# Side-chain replacements in a minibinder against FliS

Target, the flagellar secretion chaperone FliS from Pseudomonadota: MANKRRGANAYRSVGVSSTVPYSDSMQLIQLLFNGLVETLATAEGHFSRNDIEGKGASIERALKILGGLQSSLNFEDGKELARNLSDIYDYASRQLLKANISNNIDIIREVKSLIVEIDSAWQTLPTAINQRSVSMAS

Starting minibinder, 84 residues in three helices: MSEMERLADEVARRAAEAMEITARRMRRIERGEVSAEELREALREFLFFVILAFILAYLYGDRGEEFIRLFLDAYDRYRKEEEE

Predicted structure:
């Protein structure tokens, strides 16, 4: 039996982290989502002010964060699920490029809403795990 | 088929079905054929079942890794069946 703290946390992290979006870097993943939502809100502001330099910088930052989320995916263990999540991030990236080229703020708003859906879903998981972890820590 | 296997299979089937709809709507949005809300509806359903699978794996405790593997294997099967 592994030591009590490392064994229990590592087993669940490894079990879920050997699958795509529930990796050992879960806190990092959540920080990336938070940063992405914030960046998209900033981009929305630049679009509404027709701030071309700020618009481009914000889109570039958002694309980098999406790339980071895609890089964190475990394709070897998560296979089709990881691929499908990557497809969603690719879609978001293509839409951001389209928004920038067409100066279309509605596309920024729609991508932001989509990312918020994903972020909200993932935020549900830590709450359930905290309740379960306290129960199992005994 | 054990109850764990049956549950993992059912959740995977629902996630895979929702992802197929999501993928189709992503392609159609790029062609202007569906609304963003329709895409979000399908995505929301996909995410619900994926998160449900992770919560169930957590609830299975020591057997959580076994549950996740069963879920992922079933998900792969259902997604590959959609390829034709």
């Amino acid at each position: 039996m592994a030591n009590k703290r490392r064994g229990a946390n590592a087993y669940r992290s490894v079990g879920v982290s050997s699958t795509v979006p529930y990796s050992d870097s879960m806190q990092l993943i959540q920080l990336l989502f938070n940063g992405l939502v914030e960046t998209l809100a900033t981009a929305e502001g630049h679009f509404s002010r027709n701030d071309i330099e700020g618009k481009g910088a914000s889109i570039e930052r958002a694309l980098k964060i999406l790339g980071g989320l895609q890089s964190s995916l475990n394709f070897e263990d998560g296979k089709e699920l990881a691929r499908n999540l990557s497809d969603i991030y690719d879609y978001a990236s293509r839409q951001l490029l389209k928004a920038n080229i067409s100066n279309n703020i509605d596309i920024i708003r729609e991508v932001k809403s989509l990312i918020v859906e994903i972020d909200s879903a993932w935020q549900t998981l830590p709450t359930a795990i905290n309740q379960r972890s306290v129960s199992m820590a005994s | 088929m054990s109850e764990m296997e049956r549950l993992a299979d059912e959740v995977a089937r629902r996630a895979a079905e929702a992802m197929e709809i999501t993928a189709r709507r992503m392609r159609r949005i790029e062609r202007g054929e569906v609304s963003a809300e329709e895409l979000r509806e399908a995505l929301r359903e996909f995410l619900f079942f994926v998160i449900l699978a992770f919560i169930l794996a957590y609830l299975y405790g020591d057997r959580g890794e076994e549950f996740i593997r069963l879920f992922l294997d079933a998900y792969d099967r259902y997604r590959k069946e959609e390829e034709e």

The site is a largely helical surface of FliS, where target Leu81, Leu85, Ile88, Tyr91, Leu114, Ile118 and Trp122 form a hydrophobic strip flanked by polar residues. Binder helix 2 lies along it, helix 1 meets the target around Tyr91, and helix 3 around Glu80. All structures and binding outcomes here are computer predictions, not measurements. Each trial modifies, and is compared with, the incumbent, the best design so far. Replacements always refer to the binder.

## Trial 1

With p.Glu30Gln + p.Tyr58Arg + p.Glu65Thr + p.Leu72Gly, predicted affinity is much lower. Binder Gln30 loses the salt bridge to target Arg94, and Gly72 has no side chain to cover target Leu81. In the shifted pose, binder Arg58 hydrogen-bonds to target Tyr22 and the Ile129 backbone, while position 65 still lacks a stable contact. No single replacement can be blamed.

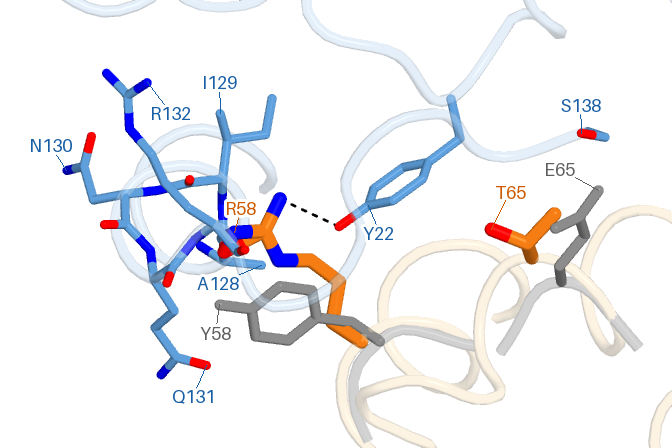
Replacements p.Tyr58Arg and p.Glu65Thr with target Tyr22, Ile129 and Arg132, showing old side chains in gray, new ones in orange and target residues in blue. Only one of the repeated predictions is pictured each time, with dashes for its possible hydrogen bonds; the text goes by what most predictions agree on, which may be fewer bonds.

## Trial 2

Replacement p.Ile55His brings a predicted gain and is carried forward. On binder helix 2, isoleucine only grazes target Leu125, whereas histidine rests against it, and binder Tyr58 now reaches target Ala128. Closer packing at this end of the site may explain the gain.

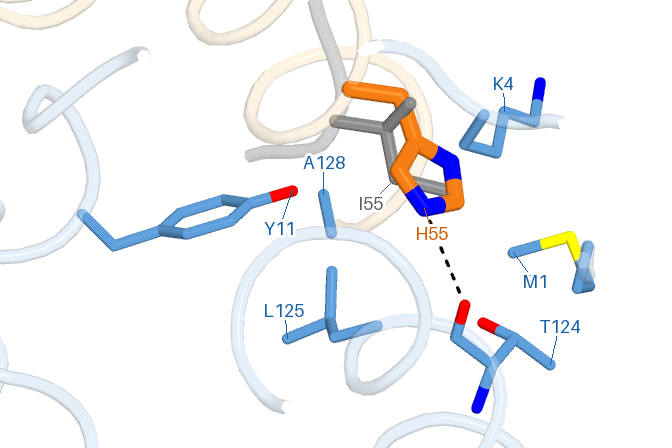
Replacement p.Ile55His with target Thr124, Leu125 and Ala128.

## Trial 3

The set p.Phe46Met + p.Ala57Leu + p.Leu72His + p.Arg79Leu is computed to be highly unfavorable. No reliable binding arrangement emerges, so the new contacts are unknown. In the incumbent, binder Phe46 covers target Leu81, Leu85 and Ile88, Leu72 also meets target Leu81, and Arg79 hydrogen-bonds to target Asn84. Binder Ala57 has no persistent partner.

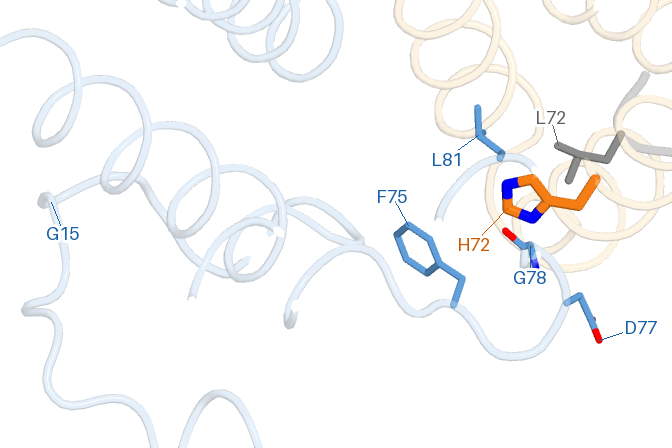
Replacement p.Leu72His with target Asp77, Gly78 and Leu81.

## Trial 4

For p.Asp76Arg, the predicted loss is large. Asp76, on binder helix 3, touches target Lys79 and hydrogen-bonds to the backbone of target Glu80. Arginine keeps only the packing against Glu80, and the pose moves. A long, positive side chain may fit poorly beside the target's lysine.

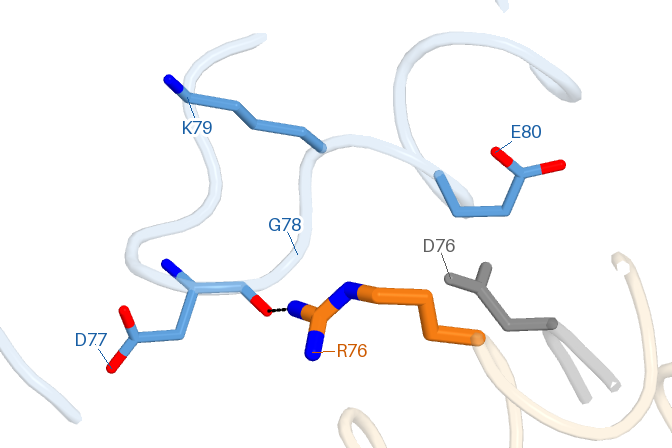
Replacement p.Asp76Arg with target Lys79 and Glu80.

## Trial 5

Predicted affinity is lower with p.Leu47Phe. Leucine, midway along binder helix 2, sits against target Glu117, Ile118 and Ala121. Phenylalanine keeps Ile118 but turns to target Leu85 and Ile88, and binder Leu43 loses target Ile118 as the pose shifts. The ring is probably too bulky for the original fit.

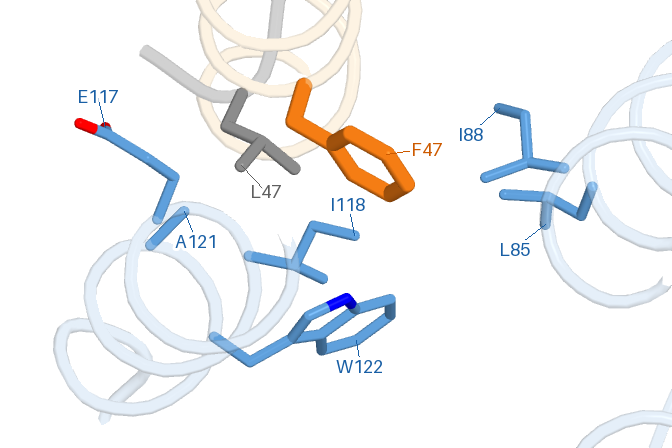
Replacement p.Leu47Phe with target Leu85, Ile88, Ile118 and Ala121.

## Trial 6

Replacement p.Leu43Ala is predicted to be severely damaging. Binder Leu43 covers target Leu114 and Ile118, while alanine scarcely reaches Leu114. The binder repositions, and its Leu39 also loses target Leu114. Shortening this side chain likely leaves a gap in the hydrophobic center of the interface.

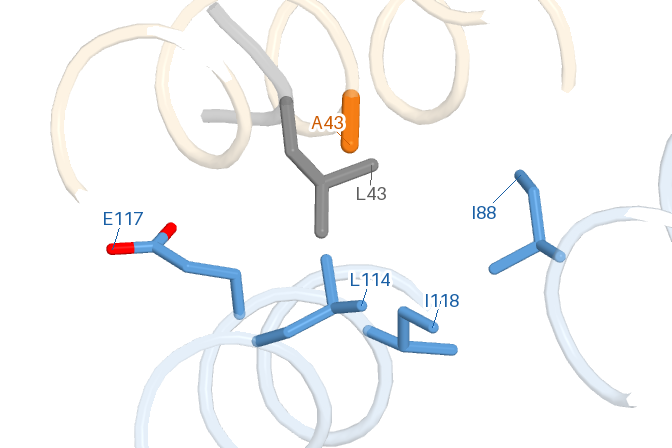
Replacement p.Leu43Ala with target Leu114 and Ile118.

## Trial 7

With p.Arg40Trp comes a large predicted loss. Binder Arg40 lies against polar target Ser113 and Glu117, whereas tryptophan moves onto target Tyr91, Glu110, Val111 and Leu114. Binder Leu39, Leu43 and Leu47 each lose a partner, suggesting that the indole ring pushes helix 2 out of place.

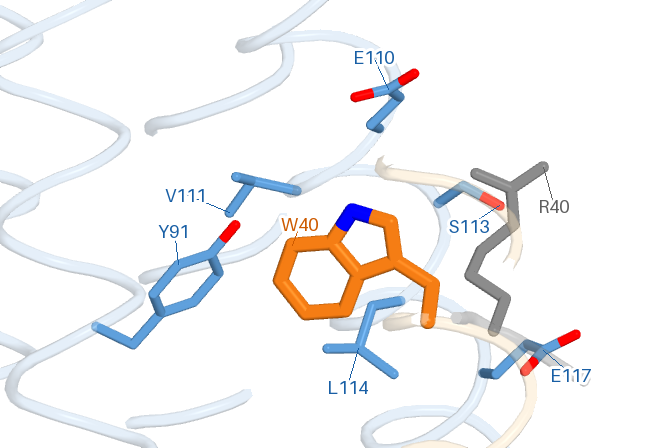
Replacement p.Arg40Trp with target Tyr91, Ser113, Leu114 and Glu117.

## Trial 8

The combination p.Glu30His + p.Ile51Met + p.Phe54Leu + p.Glu65Gln gives much lower predicted affinity. Binder His30 loses both target Tyr91 and the salt bridge to target Arg94. Binder Met51 and Leu54 keep target Trp122 but give up target Leu125 in an altered pose, and Gln65 has no lasting contact. These effects cannot be separated.

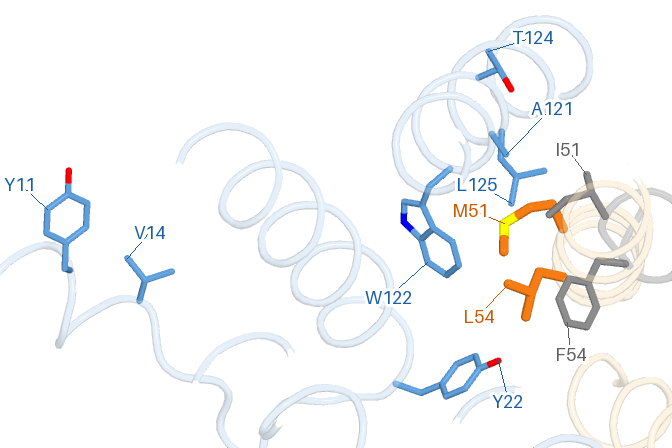
Replacements p.Phe54Leu and p.Ile51Met with target Ala121, Trp122 and Leu125.

## Trial 9

Together, p.Leu39Phe + p.Tyr75Gln + p.Asp76Glu + p.Lys80Arg are computed to be strongly unfavorable. The complex is too uncertain to assign contacts. The set alters binder Leu39, which meets target Tyr91 and Leu114, and removes the ring of binder Tyr75, which lies on target Glu80 and Leu81 and hydrogen-bonds to Asn84. Binder Asp76 and, marginally, Lys80 also adjoin target Glu80. The cause remains unresolved.

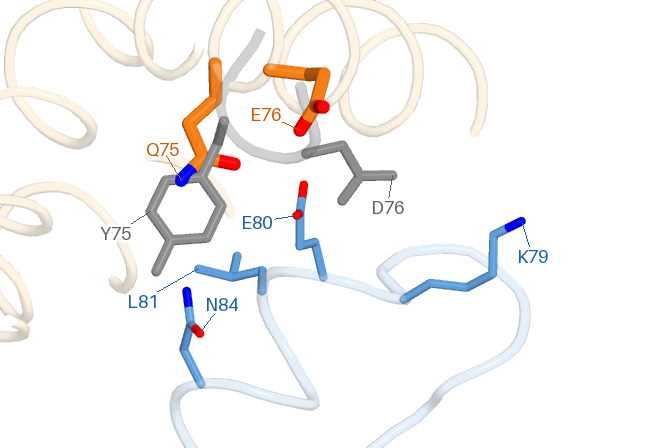
Replacements p.Tyr75Gln and p.Asp76Glu with target Glu80, Leu81 and Asn84.

## Trial 10

For p.Ala36Val + p.Leu39Ile + p.Arg44Tyr + p.Glu65Asp, predicted affinity is far lower. Binder Tyr44 touches target Glu117 and Ala121 but cannot form arginine's salt bridge to Glu117. Binder Val36 adds target Tyr91 and Leu114, Ile39 keeps its partners, and Asp65 has no stable one. The lost charge pair or the displaced pose may contribute.

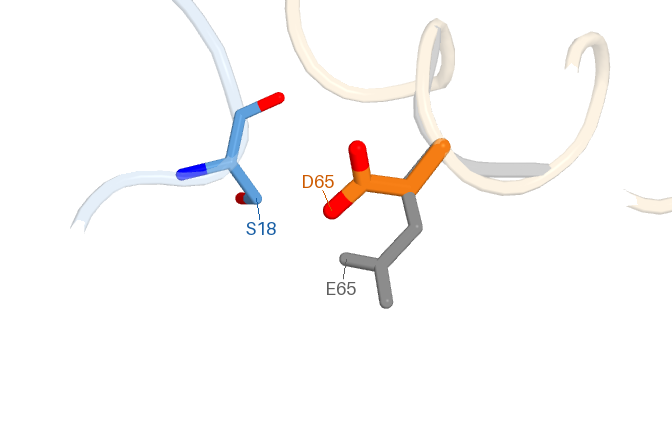
Replacement p.Glu65Asp with target Ser18, the old binder superimposed on the new pose.

## Trial 11

Replacement p.Ile51Ser is predicted to be tolerated, with no clear change, and the incumbent stays. Binder Ile51 contacts target Ala121, Trp122 and Leu125, while serine only brushes this patch. The pose adjusts and binder Val50 picks up target Trp122, which may compensate.

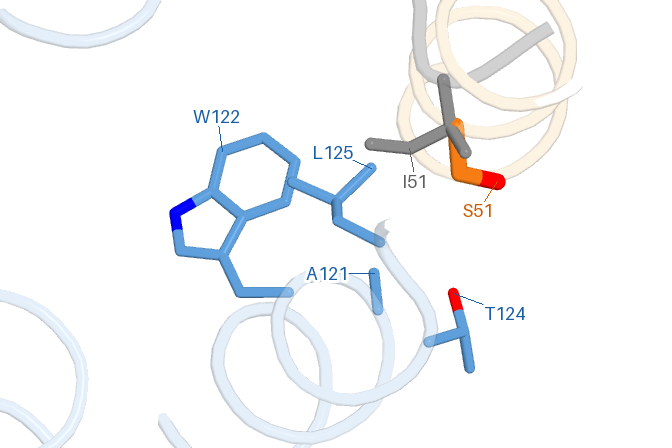
Replacement p.Ile51Ser with target Ala121, Trp122 and Leu125.

## Trial 12

With p.His55Leu, predicted affinity is essentially unchanged, and histidine is retained. Both side chains rest on target Leu125, suggesting that reaching it matters more than histidine's polarity. Binder Tyr58 loses target Ala128 at no evident cost.

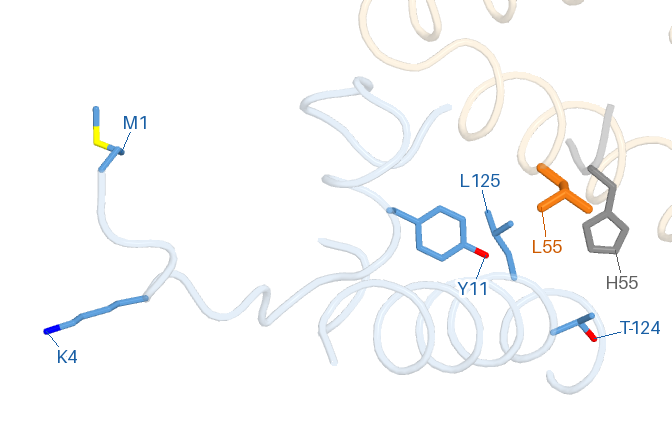
Replacement p.His55Leu with target Thr124 and Leu125.

## Trial 13

The set p.Ile51Val + p.Tyr58Glu + p.Glu65Pro + p.Leu72Phe is predicted to be advantageous and yields the new incumbent. Binder Phe72 extends from target Leu81 onto the loop residues Asp77 and Gly78. Binder Val51 adds target Thr124, Glu58 trades target Ala128 for Pro126, and Pro65 has no regular contact. The pose shifts, bringing binder Leu47 and Val50 onto target Trp122 as binder Phe54 leaves it. Broader packing may help, but the credit belongs to the set.

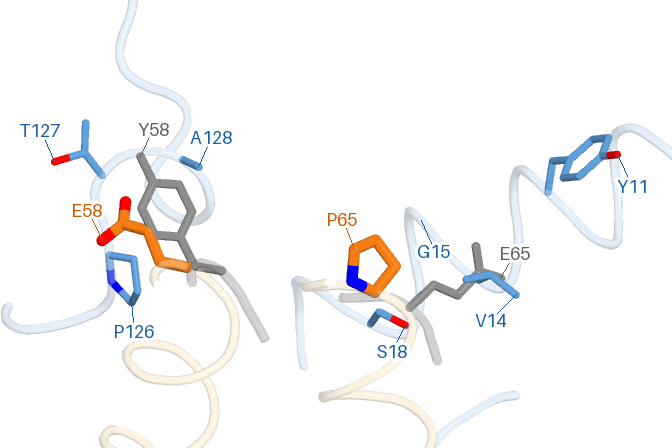
Replacements p.Tyr58Glu and p.Glu65Pro with target Ser18, Pro126 and Ala128.

## Trial 14

Replacement p.Asp76Ser is computed to be neutral and is not kept. Serine preserves both the packing against target Glu80 and the hydrogen bond to its backbone, so a negative charge appears unnecessary here.

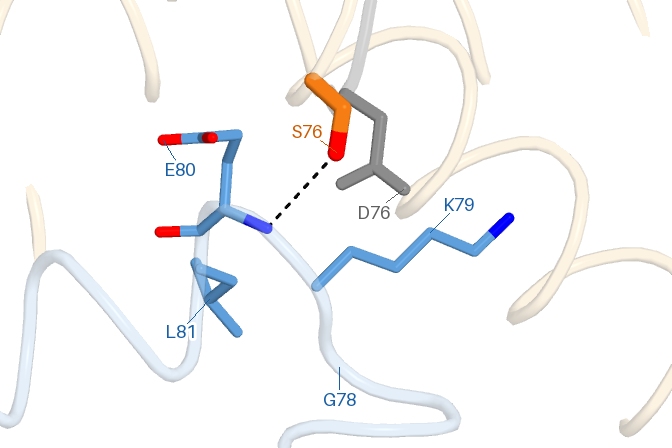
Replacement p.Asp76Ser with target Lys79 and Glu80.

## Trial 15

Predicted affinity holds steady with p.Asp76Glu, leaving the incumbent in place. Glutamate still touches target Glu80 but loses the backbone hydrogen bond, while binder Arg79 gains a salt bridge to Glu80. The hydrogen bond thus seems dispensable or replaceable.

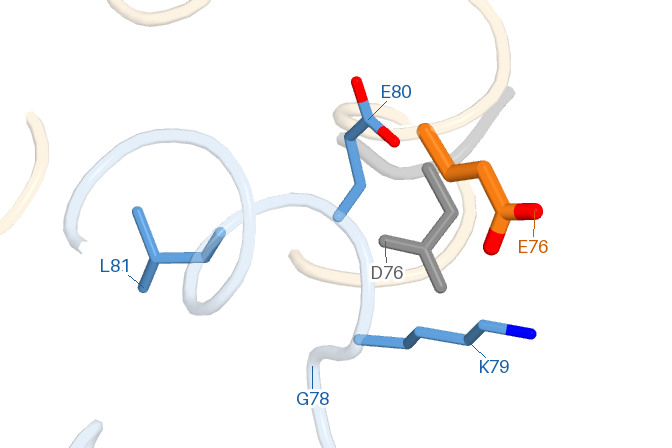
Replacement p.Asp76Glu with target Glu80 and Leu81.

## Trial 16

For p.Arg79Ser there is no clear predicted gain or loss, and arginine stays. Serine, on binder helix 3, keeps contact with target Glu80 but drops the hydrogen bond to target Asn84, which apparently contributes little.

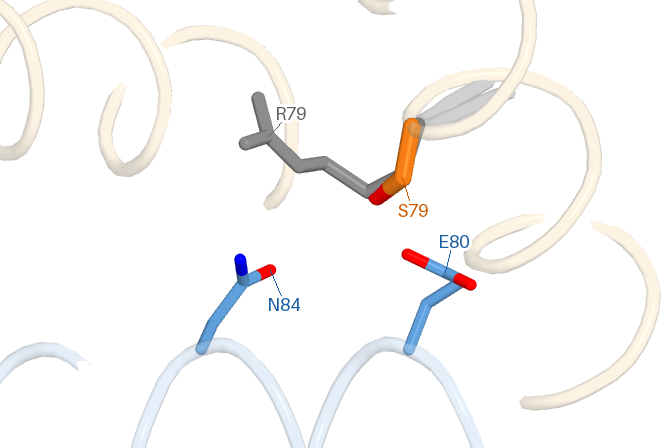
Replacement p.Arg79Ser with target Glu80 and Asn84.

## Trial 17

Replacement p.Asp76Tyr produces a large predicted loss. Tyrosine lies against target Glu80 and Arg83 without the backbone hydrogen bond, while binder Met19, Val50 and Phe54 lose target Ile88, Leu81 and Thr19, respectively. Because glutamate also lacks that bond, bulk is the likelier explanation, as it may be for arginine.

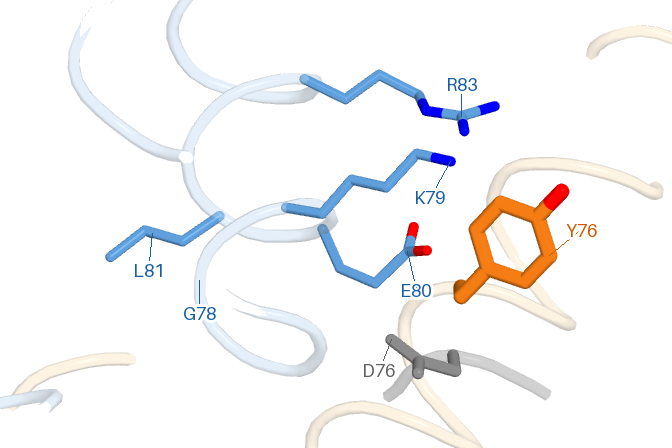
Replacement p.Asp76Tyr with target Glu80 and Arg83.

## The resulting design

The best design overall comes from trial 13 and carries p.Ile51Val + p.Ile55His + p.Tyr58Glu + p.Glu65Pro + p.Leu72Phe. Its interface is confidently modelled, and its predicted affinity is higher than that of the start.

Final sequence: MSEMERLADEVARRAAEAMEITARRMRRIERGEVSAEELREALREFLFFVVLAFHLAELYGDRGPEFIRLFFDAYDRYRKEEEE

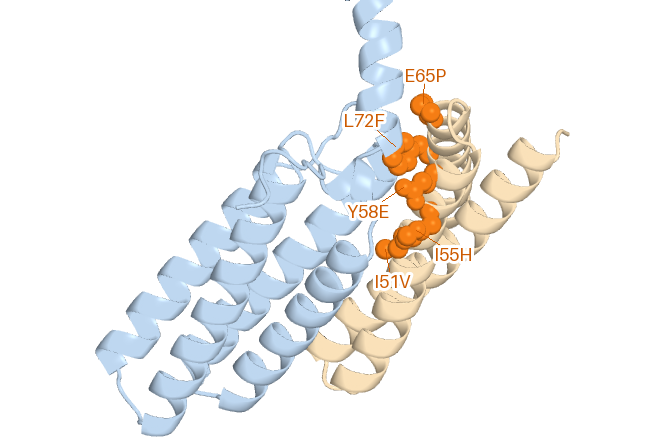
The final complex, with the target in pale blue, the binder in pale orange and side chains that differ from the start as orange spheres.

## What FliS wants from a binder

The predictions favor a closely fitted hydrophobic face on binder helix 2, with Leu43 on target Leu114 and Ile118, and Leu47 on target Ile118, Ala121 and Trp122. They favor Arg40 beside target Ser113 and Glu117, and histidine or leucine at binder position 55, near target residues 124–126.

The best model also places binder Met19 and Met26 on target Ile88, Leu39 on target Tyr91, Phe46, Phe72 and Tyr75 around target Leu81, and Phe54 on target Leu125. Salt bridges join binder Glu30 to target Arg94 and binder Arg44 to target Glu117. None of these binder positions is tested alone.

Binder positions 51 and 79 are computed to tolerate serine, and position 76 accepts aspartate, serine or glutamate. The predictions disfavor shrinking binder Leu43 to alanine, phenylalanine at 47, tryptophan at 40, and bulky arginine or tyrosine at 76.